The target is a DUF1428 domain-containing protein from Bdellovibrionota: MGKYLDICIQPVPKKNVADYRKTTKIVGQLLIKHGALSSSDYVADDKNATSLSFPKKIKTKSNEVLIVAMAEFKSATHRQQVFNKMLKDPRMVKLDMEPAWMDTDRALFGGFKLLVKVK

The starting binder is a nanobody (VHH): EVQLVESGGGLVQAGGSLRLSCAASGFDVGKGNMGWYRQAPGKQRVVVASIFFFRFIFYANSVKGRFTISRDNAKNTVYLQMNSLKPEDTAVYYCARTTVLNDRLEYSWGQGTQVTVSS

The predicted pose of the binder on its target:
Amino acid sequence: MGKYLDICIQPVPKKNVADYRKTTKIVGQLLIKHGALSSSDYVADDKNATSLSFPKKIKTKSNEVLIVAMAEFKSATHRQQVFNKMLKDPRMVKLDMEPAWMDTDRALFGGFKLLVKVK
Amino acid sequence: EVQLVESGGGLVQAGGSLRLSCAASGFDVGKGNMGWYRQAPGKQRVVVASIFFFRFIFYANSVKGRFTISRDNAKNTVYLQMNSLKPEDTAVYYCARTTVLNDRLEYSWGQGTQVTVSS
């Protein structure tokens, strides 16, 4: 049912993955609470990376893992409605808003409309 | 000490464009929860656009599609590109950083920059 996908890709130091996991769980719970259709994070597992691979293009270091966070929404408008409600949720104070592992120079994010779905 | 200095306001005709800048010191805007707010005469200060948790972007419905928040981490600066300006956009525009202190949201404000949109 999701027709809009939000993606964030970022390198995270291996030592900080546990802290990342705690933070992204709270973010995902808030997204779902306010109407996101799904929220999940994956760790990159490409062992034969080429220069065109995500880990190489984003310049992931040997002490880091690359993580993709994904959330689905009904539409771009619906995504904005969910974000609006999250911003006002008092549980936002539970997040580490400026975590030390966050590297916004290399992080990539954006929203995508569904183009094709095959079942 | 956190300091935020807004610039780029002025008088512009309806349909015109302005780009506001917020030069920050005392913290890294790349990791910050940054927003643009505006206050029209006799009204309360309201959020116009916000980046929180480095990637979630919010726009007020009244400016969606016309305004774009962005940042340049190398210059430690946040921008608001304002296109298709309307007289209703007339206000003092403020840049702010939002943090959490003692389980409450705290704001660091700039001095503001006046935007006046004439018919």

The site combines a largely hydrophobic helical surface (target V27, F83, M86, L87, M92 and V93), strand residues C8 and F109, and a loop carrying M97 between the acidic D96 and E98. The nanobody meets it with a phenylalanine-rich CDR2, flanked by CDR1 and CDR3. Numbering runs sequentially along each chain and follows no antibody scheme. All structures and binding effects here are computed, not measured. Each variant is made from the best design so far, the parent sequence, which stays the same unless a mutation is carried forward.

The R55L variant is built from the starting sequence and is predicted to be the weaker binder. In CDR2, R55 lies against target C8 and F109, whereas the leucine variant has no reliable placement. Leucine is hydrophobic enough for those neighbours, so arginine's reach or charge may be what is missing.

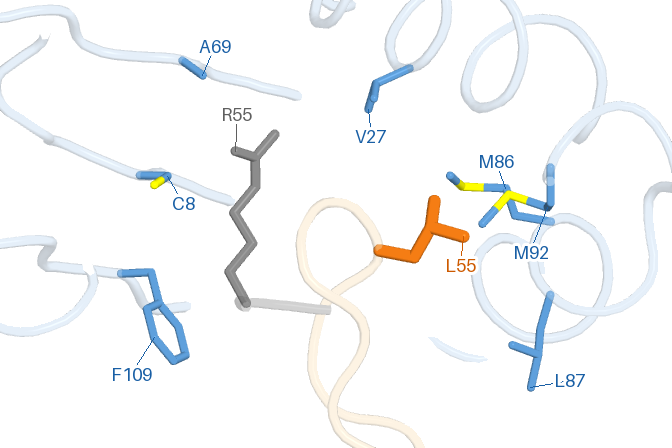
R55L laid onto the parent pose, with the old side chain gray, the new one orange and target residues, including C8 and F109, blue. The close-ups each come from a single predicted structure, whose polar contacts are dashed; some don't hold up in repeat predictions, and the text doesn't count them.

With V100Y+D103Y in CDR3, predicted affinity falls sharply. Binder V100 sits against target V93 and M97, while D103 only grazes V93. Two large rings may crowd this patch, but the variant's pose is uncertain and neither mutation can be blamed alone.

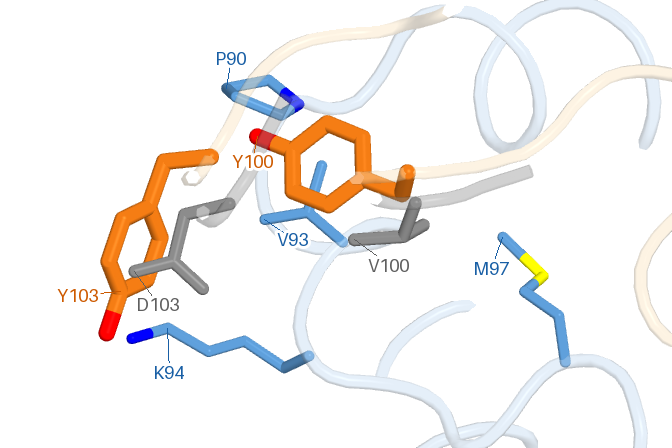
V100Y+D103Y laid onto the parent pose, near target P90, V93, K94 and M97.

The N33I variant's affinity is estimated to be lower than that of the parent sequence. This CDR1 position touches target M97 both before and after. Elsewhere, binder G32 and R55 gain hydrogen bonds, but binder F53, F54 and R55 lose their packing against target T23, C8 and F109, respectively. Isoleucine branches close to the backbone, which perhaps unsettles the neighbouring CDR2.

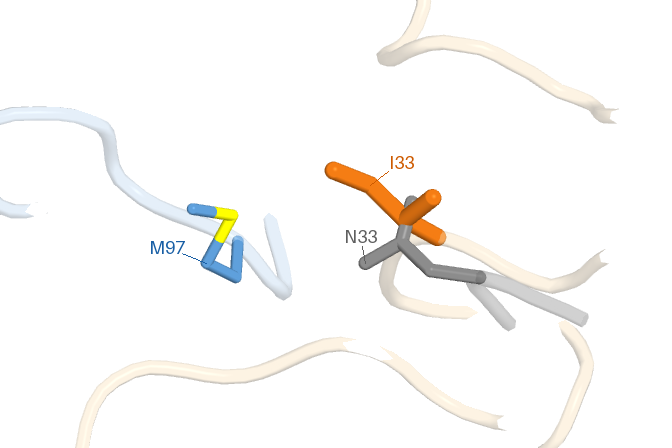
N33I beside target M97.

If the binder takes on Y59R+T99S, its engagement is expected to be severely impaired. Y59 in CDR2 only brushes target Q80, as T99 in CDR3 does target E98. The variant cannot be placed with confidence, and such light contacts do not explain so large a loss.

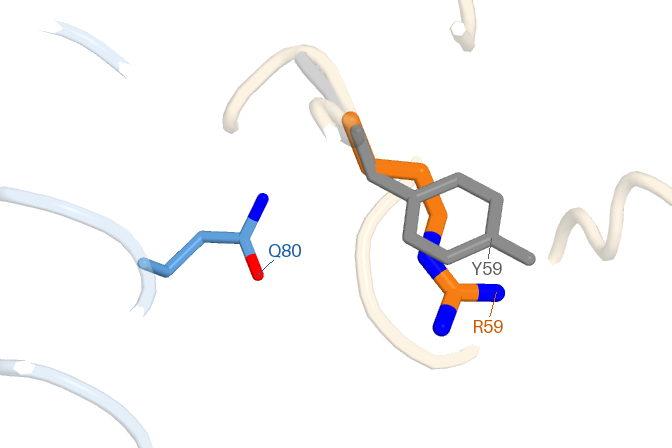
Y59R laid onto the parent pose, beside target Q80.

Built from the parent sequence, F54W+R55M is modelled as the weaker binder. In CDR2, F54 nestles among target C8, Q10, M102, T104 and A107, of which tryptophan keeps only M102. Binder M55 holds target F109 but loses C8. The larger ring may fit poorly, though the loss of arginine could matter as much.

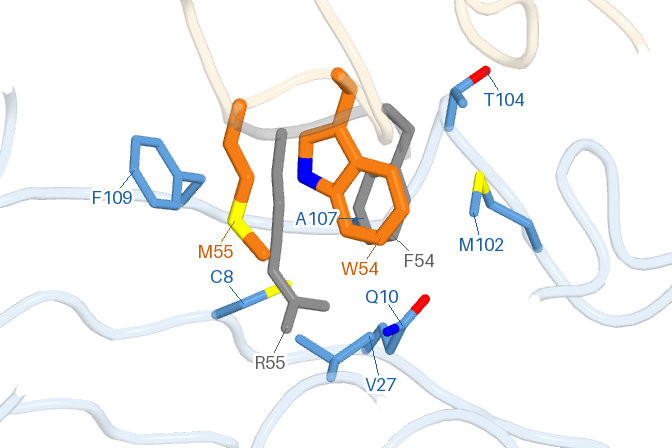
F54W+R55M with target C8, Q10, M102, T104, A107 and F109.

R104Y modifies CDR3, and predicted affinity falls. Arginine and tyrosine alike only skim target V93, so the local contact offers no explanation. Further away, binder F52 and F53 gain helical contacts, while CDR2 packing against target T23 and C8 is reduced.

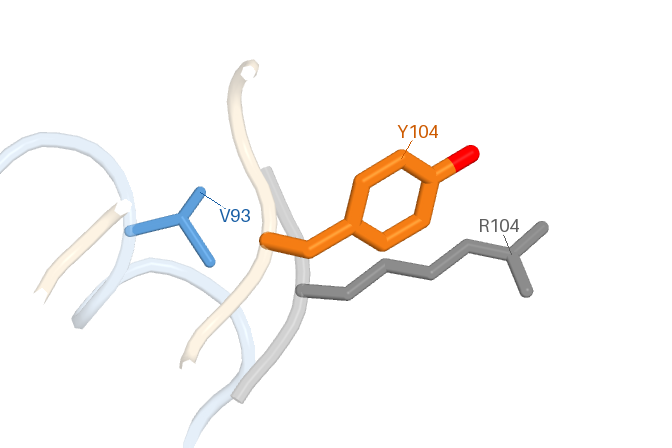
Binder R104Y beside target V93.

For R55N+R104M, estimated affinity is below that of the parent sequence. A short amide replaces the arginine that reaches target C8 and F109, and methionine replaces the one near target V93. No dependable pose emerges. Both positions also fare worse when mutated singly to other residues, so either could contribute.

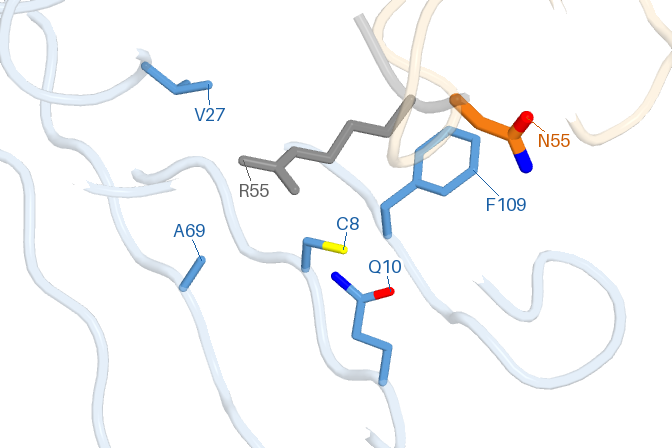
R55N laid onto the parent pose, near target C8, Q10, V27, A69 and F109.

With R97G, engagement is predicted to be greatly impaired. Binder R97, in CDR3, forms a salt bridge with target E98, and the glycine variant finds no convincing pose. Losing the charge pair is the likely cause, although glycine may also loosen the loop.

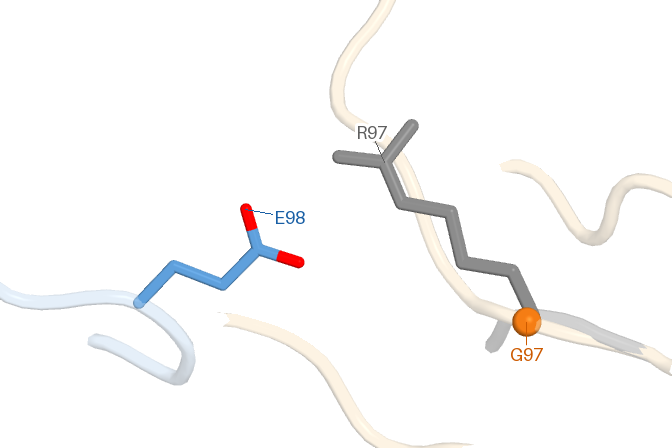
Binder R97G laid onto the parent pose, opposite target E98.

The K31F variant is computed to bind more weakly than the parent sequence. Either side chain at this CDR1 position rests on target M102, and the variant even adds hydrophobic contacts elsewhere, so packing does not account for the result. A positive charge may simply suit the nearby acidic loop better.

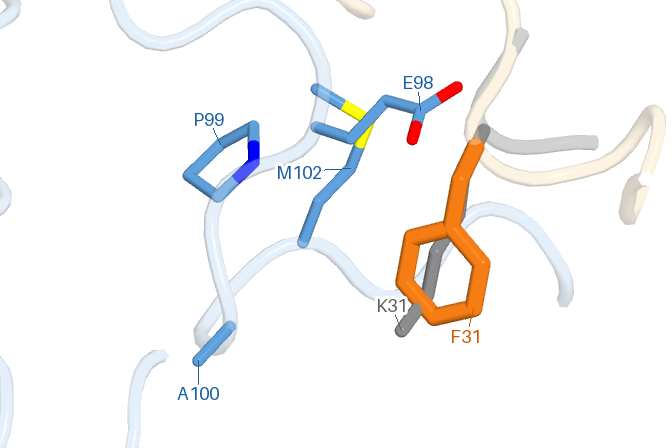
K31F with target E98, P99, A100 and M102.

When CDR2 is changed by F54S+R55W, modelled affinity drops. Serine keeps only target M102 from the phenylalanine's contacts, while W55 spreads across target C8, Q10, W101, M102 and F109. The pose shifts and the salt bridge from binder R97 to target E98 breaks, a cost the new packing apparently fails to cover.

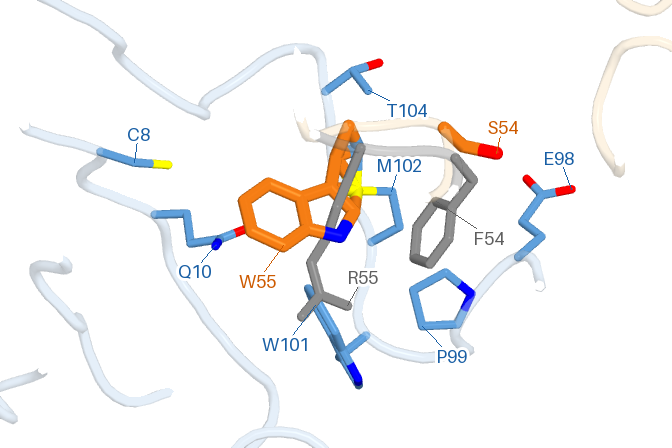
F54S+R55W with the parent laid onto the new pose, near target C8, Q10, W101 and M102.

The N33L variant's affinity is estimated to be higher than that of the parent sequence. Leucine keeps the contact with target M97, binder F52 and F56 pick up target L95 and L87, respectively, and binder R55 gains a salt bridge to target D6. Since isoleucine fares worse here, shape seems to matter beyond hydrophobicity. N33L is carried forward.

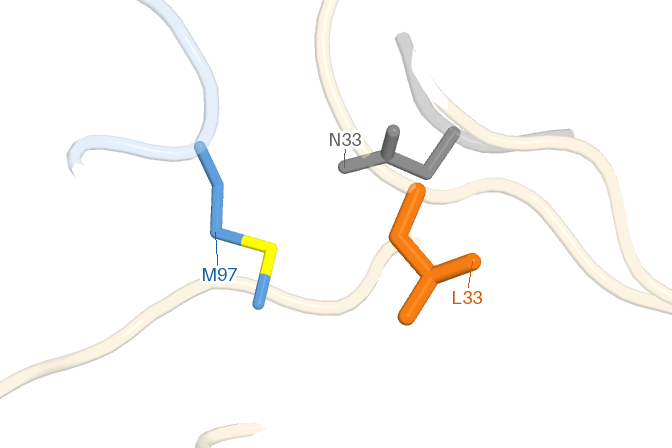
N33L beside target M97.

If this new parent takes on F54Y+R97L, its engagement is expected to suffer badly. The binder adopts a different pose, with residue 54 leaving target C8, A107 and F109 for T23, V27 and W101. Binder L97 cannot pair with target E98 and makes no lasting contact. That echoes R97G, though the tyrosine's share cannot be separated.

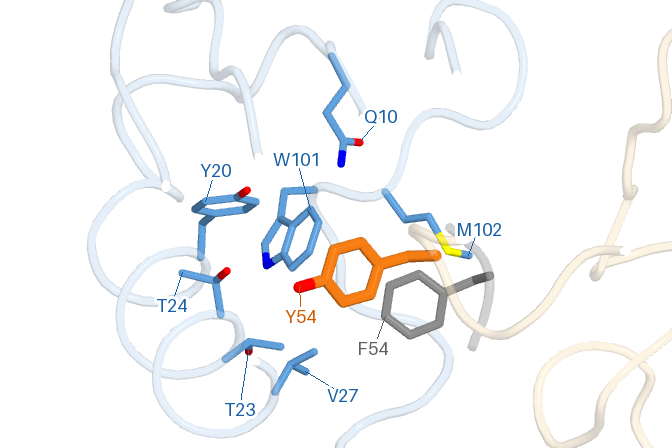
F54Y with the parent laid onto the new pose, near target T23, V27, W101 and M102.

The D28G+T98L variant comes out as the weaker binder in the prediction. In CDR1, glycine gives up the hydrogen bond from D28 to target T104. In CDR3, T98 grazes target M97, and leucine adds only glancing contacts with L87 and M92. The pose shifts, and binder K31 and F52 lose packing, so a polar contact appears to be traded for little.

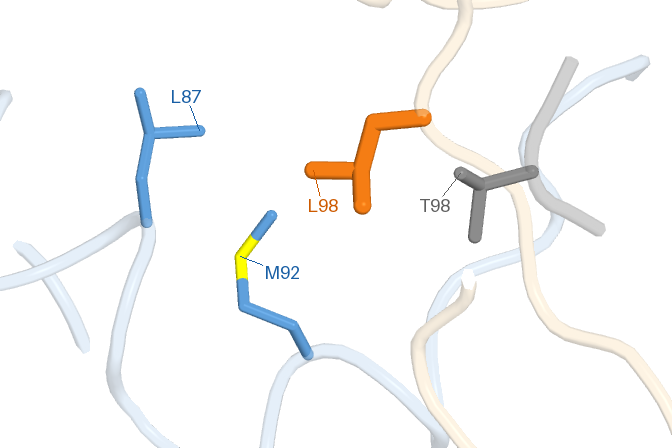
Binder T98L near target L87 and M92.

R97M alters CDR3, and computed affinity falls steeply. The salt bridge to target E98 is no longer possible, and the pose is unresolved. Methionine retains much of arginine's length, which points to charge as the important property here.

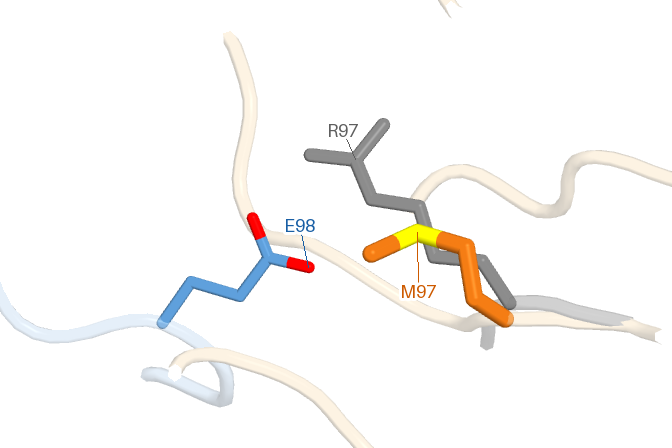
Binder R97M laid onto the parent pose, opposite target E98.

The affinity of F58D is estimated to be far below that of the parent sequence. In CDR2, F58 lies along target N84, L87 and K88, whereas aspartate contacts Q80 in a shifted pose. Binder K31, F52 and F54 lose contacts too. A small carboxylate is probably a poor substitute for a ring covering this helical surface.

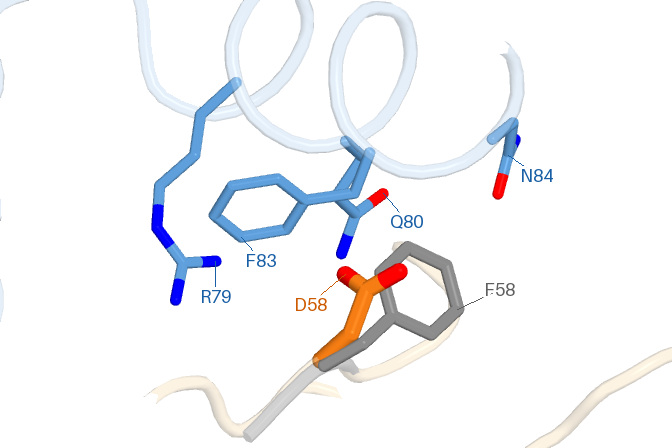
F58D with the parent laid onto the new pose, near target R79, Q80, F83 and N84.

If the binder takes on F52L, its engagement is predicted to be enhanced. This CDR2 phenylalanine touches target L87, M92, L95 and M97, while leucine retains only L87. The contacts do not explain the gain, though a smaller hydrophobic side chain may be easier to accommodate. F52L joins N33L in the parent sequence.

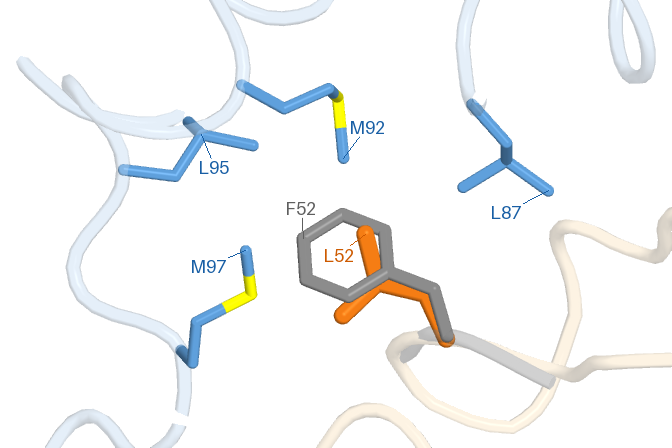
F52L with target L87, M92, L95 and M97.

Built on that parent, F53S+F54K is predicted to be much the stronger binder. The pose shifts, and residue 53 exchanges target T23, M97, P99 and M102 for E98. Where F54 lay against target C8, M102, A107 and F109, lysine keeps F109, packs against and hydrogen-bonds to T104, forms a salt bridge with D105 and makes a backbone hydrogen bond to E98. Binder K31 also leaves target M102 and pairs with D96. Polar side chains seem to suit this acidic edge, although neither mutation is tested alone. Both are kept.

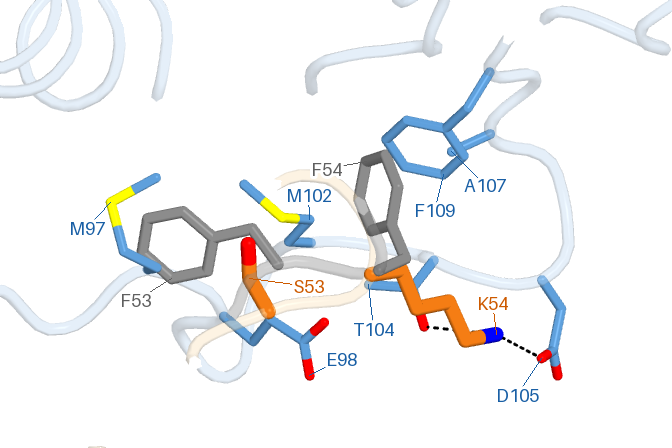
F53S+F54K with target M97, E98, M102, T104, D105 and F109.

The best design overall, N33L+F52L+F53S+F54K, has a confidently modelled interface and is predicted to bind far better than the start: EVQLVESGGGLVQAGGSLRLSCAASGFDVGKGLMGWYRQAPGKQRVVVASILSKRFIFYANSVKGRFTISRDNAKNTVYLQMNSLKPEDTAVYYCARTTVLNDRLEYSWGQGTQVTVSS

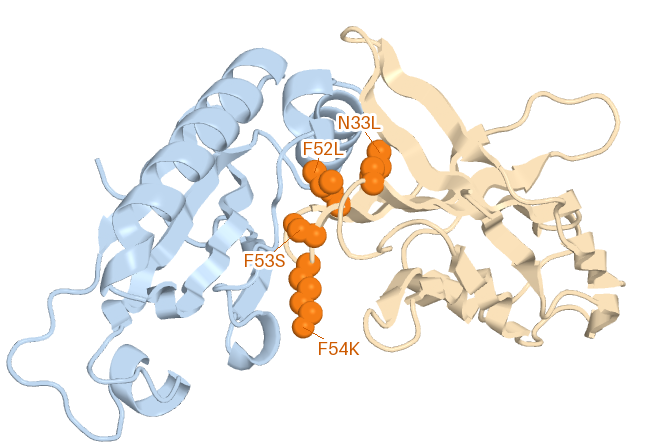
The final complex, with the target pale blue, the binder pale orange and side chains that differ from the start as orange spheres.

For this target, the predictions favor a hydrophobic centre bordered by positive charge. In the centre, binder L33, L52 and F56 cover the surface around target F83, L87, M92 and M97, with leucine preferred to asparagine or isoleucine at 33 and to phenylalanine at 52. Binder F58 lays a ring against target Q80 and N84, and the aliphatic V100 and L105 cover target P90 and V93.

At the border, binder K31, K54 and framework R71 pair with target D96, D105 and E98, respectively, with K54 favored alongside a small polar S53. Binder R55 supplies a long side chain against target C8 and F109. Binder R97 is also worth keeping, since every variant replacing it fares far worse, even though its salt bridge is not among the final contacts. The predictions argue against neutral replacements at binder 31, 55, 97 and 104 and against aspartate at 58. Less certainly, because they appear only in paired mutations, larger rings at 54 and 100 are also best avoided.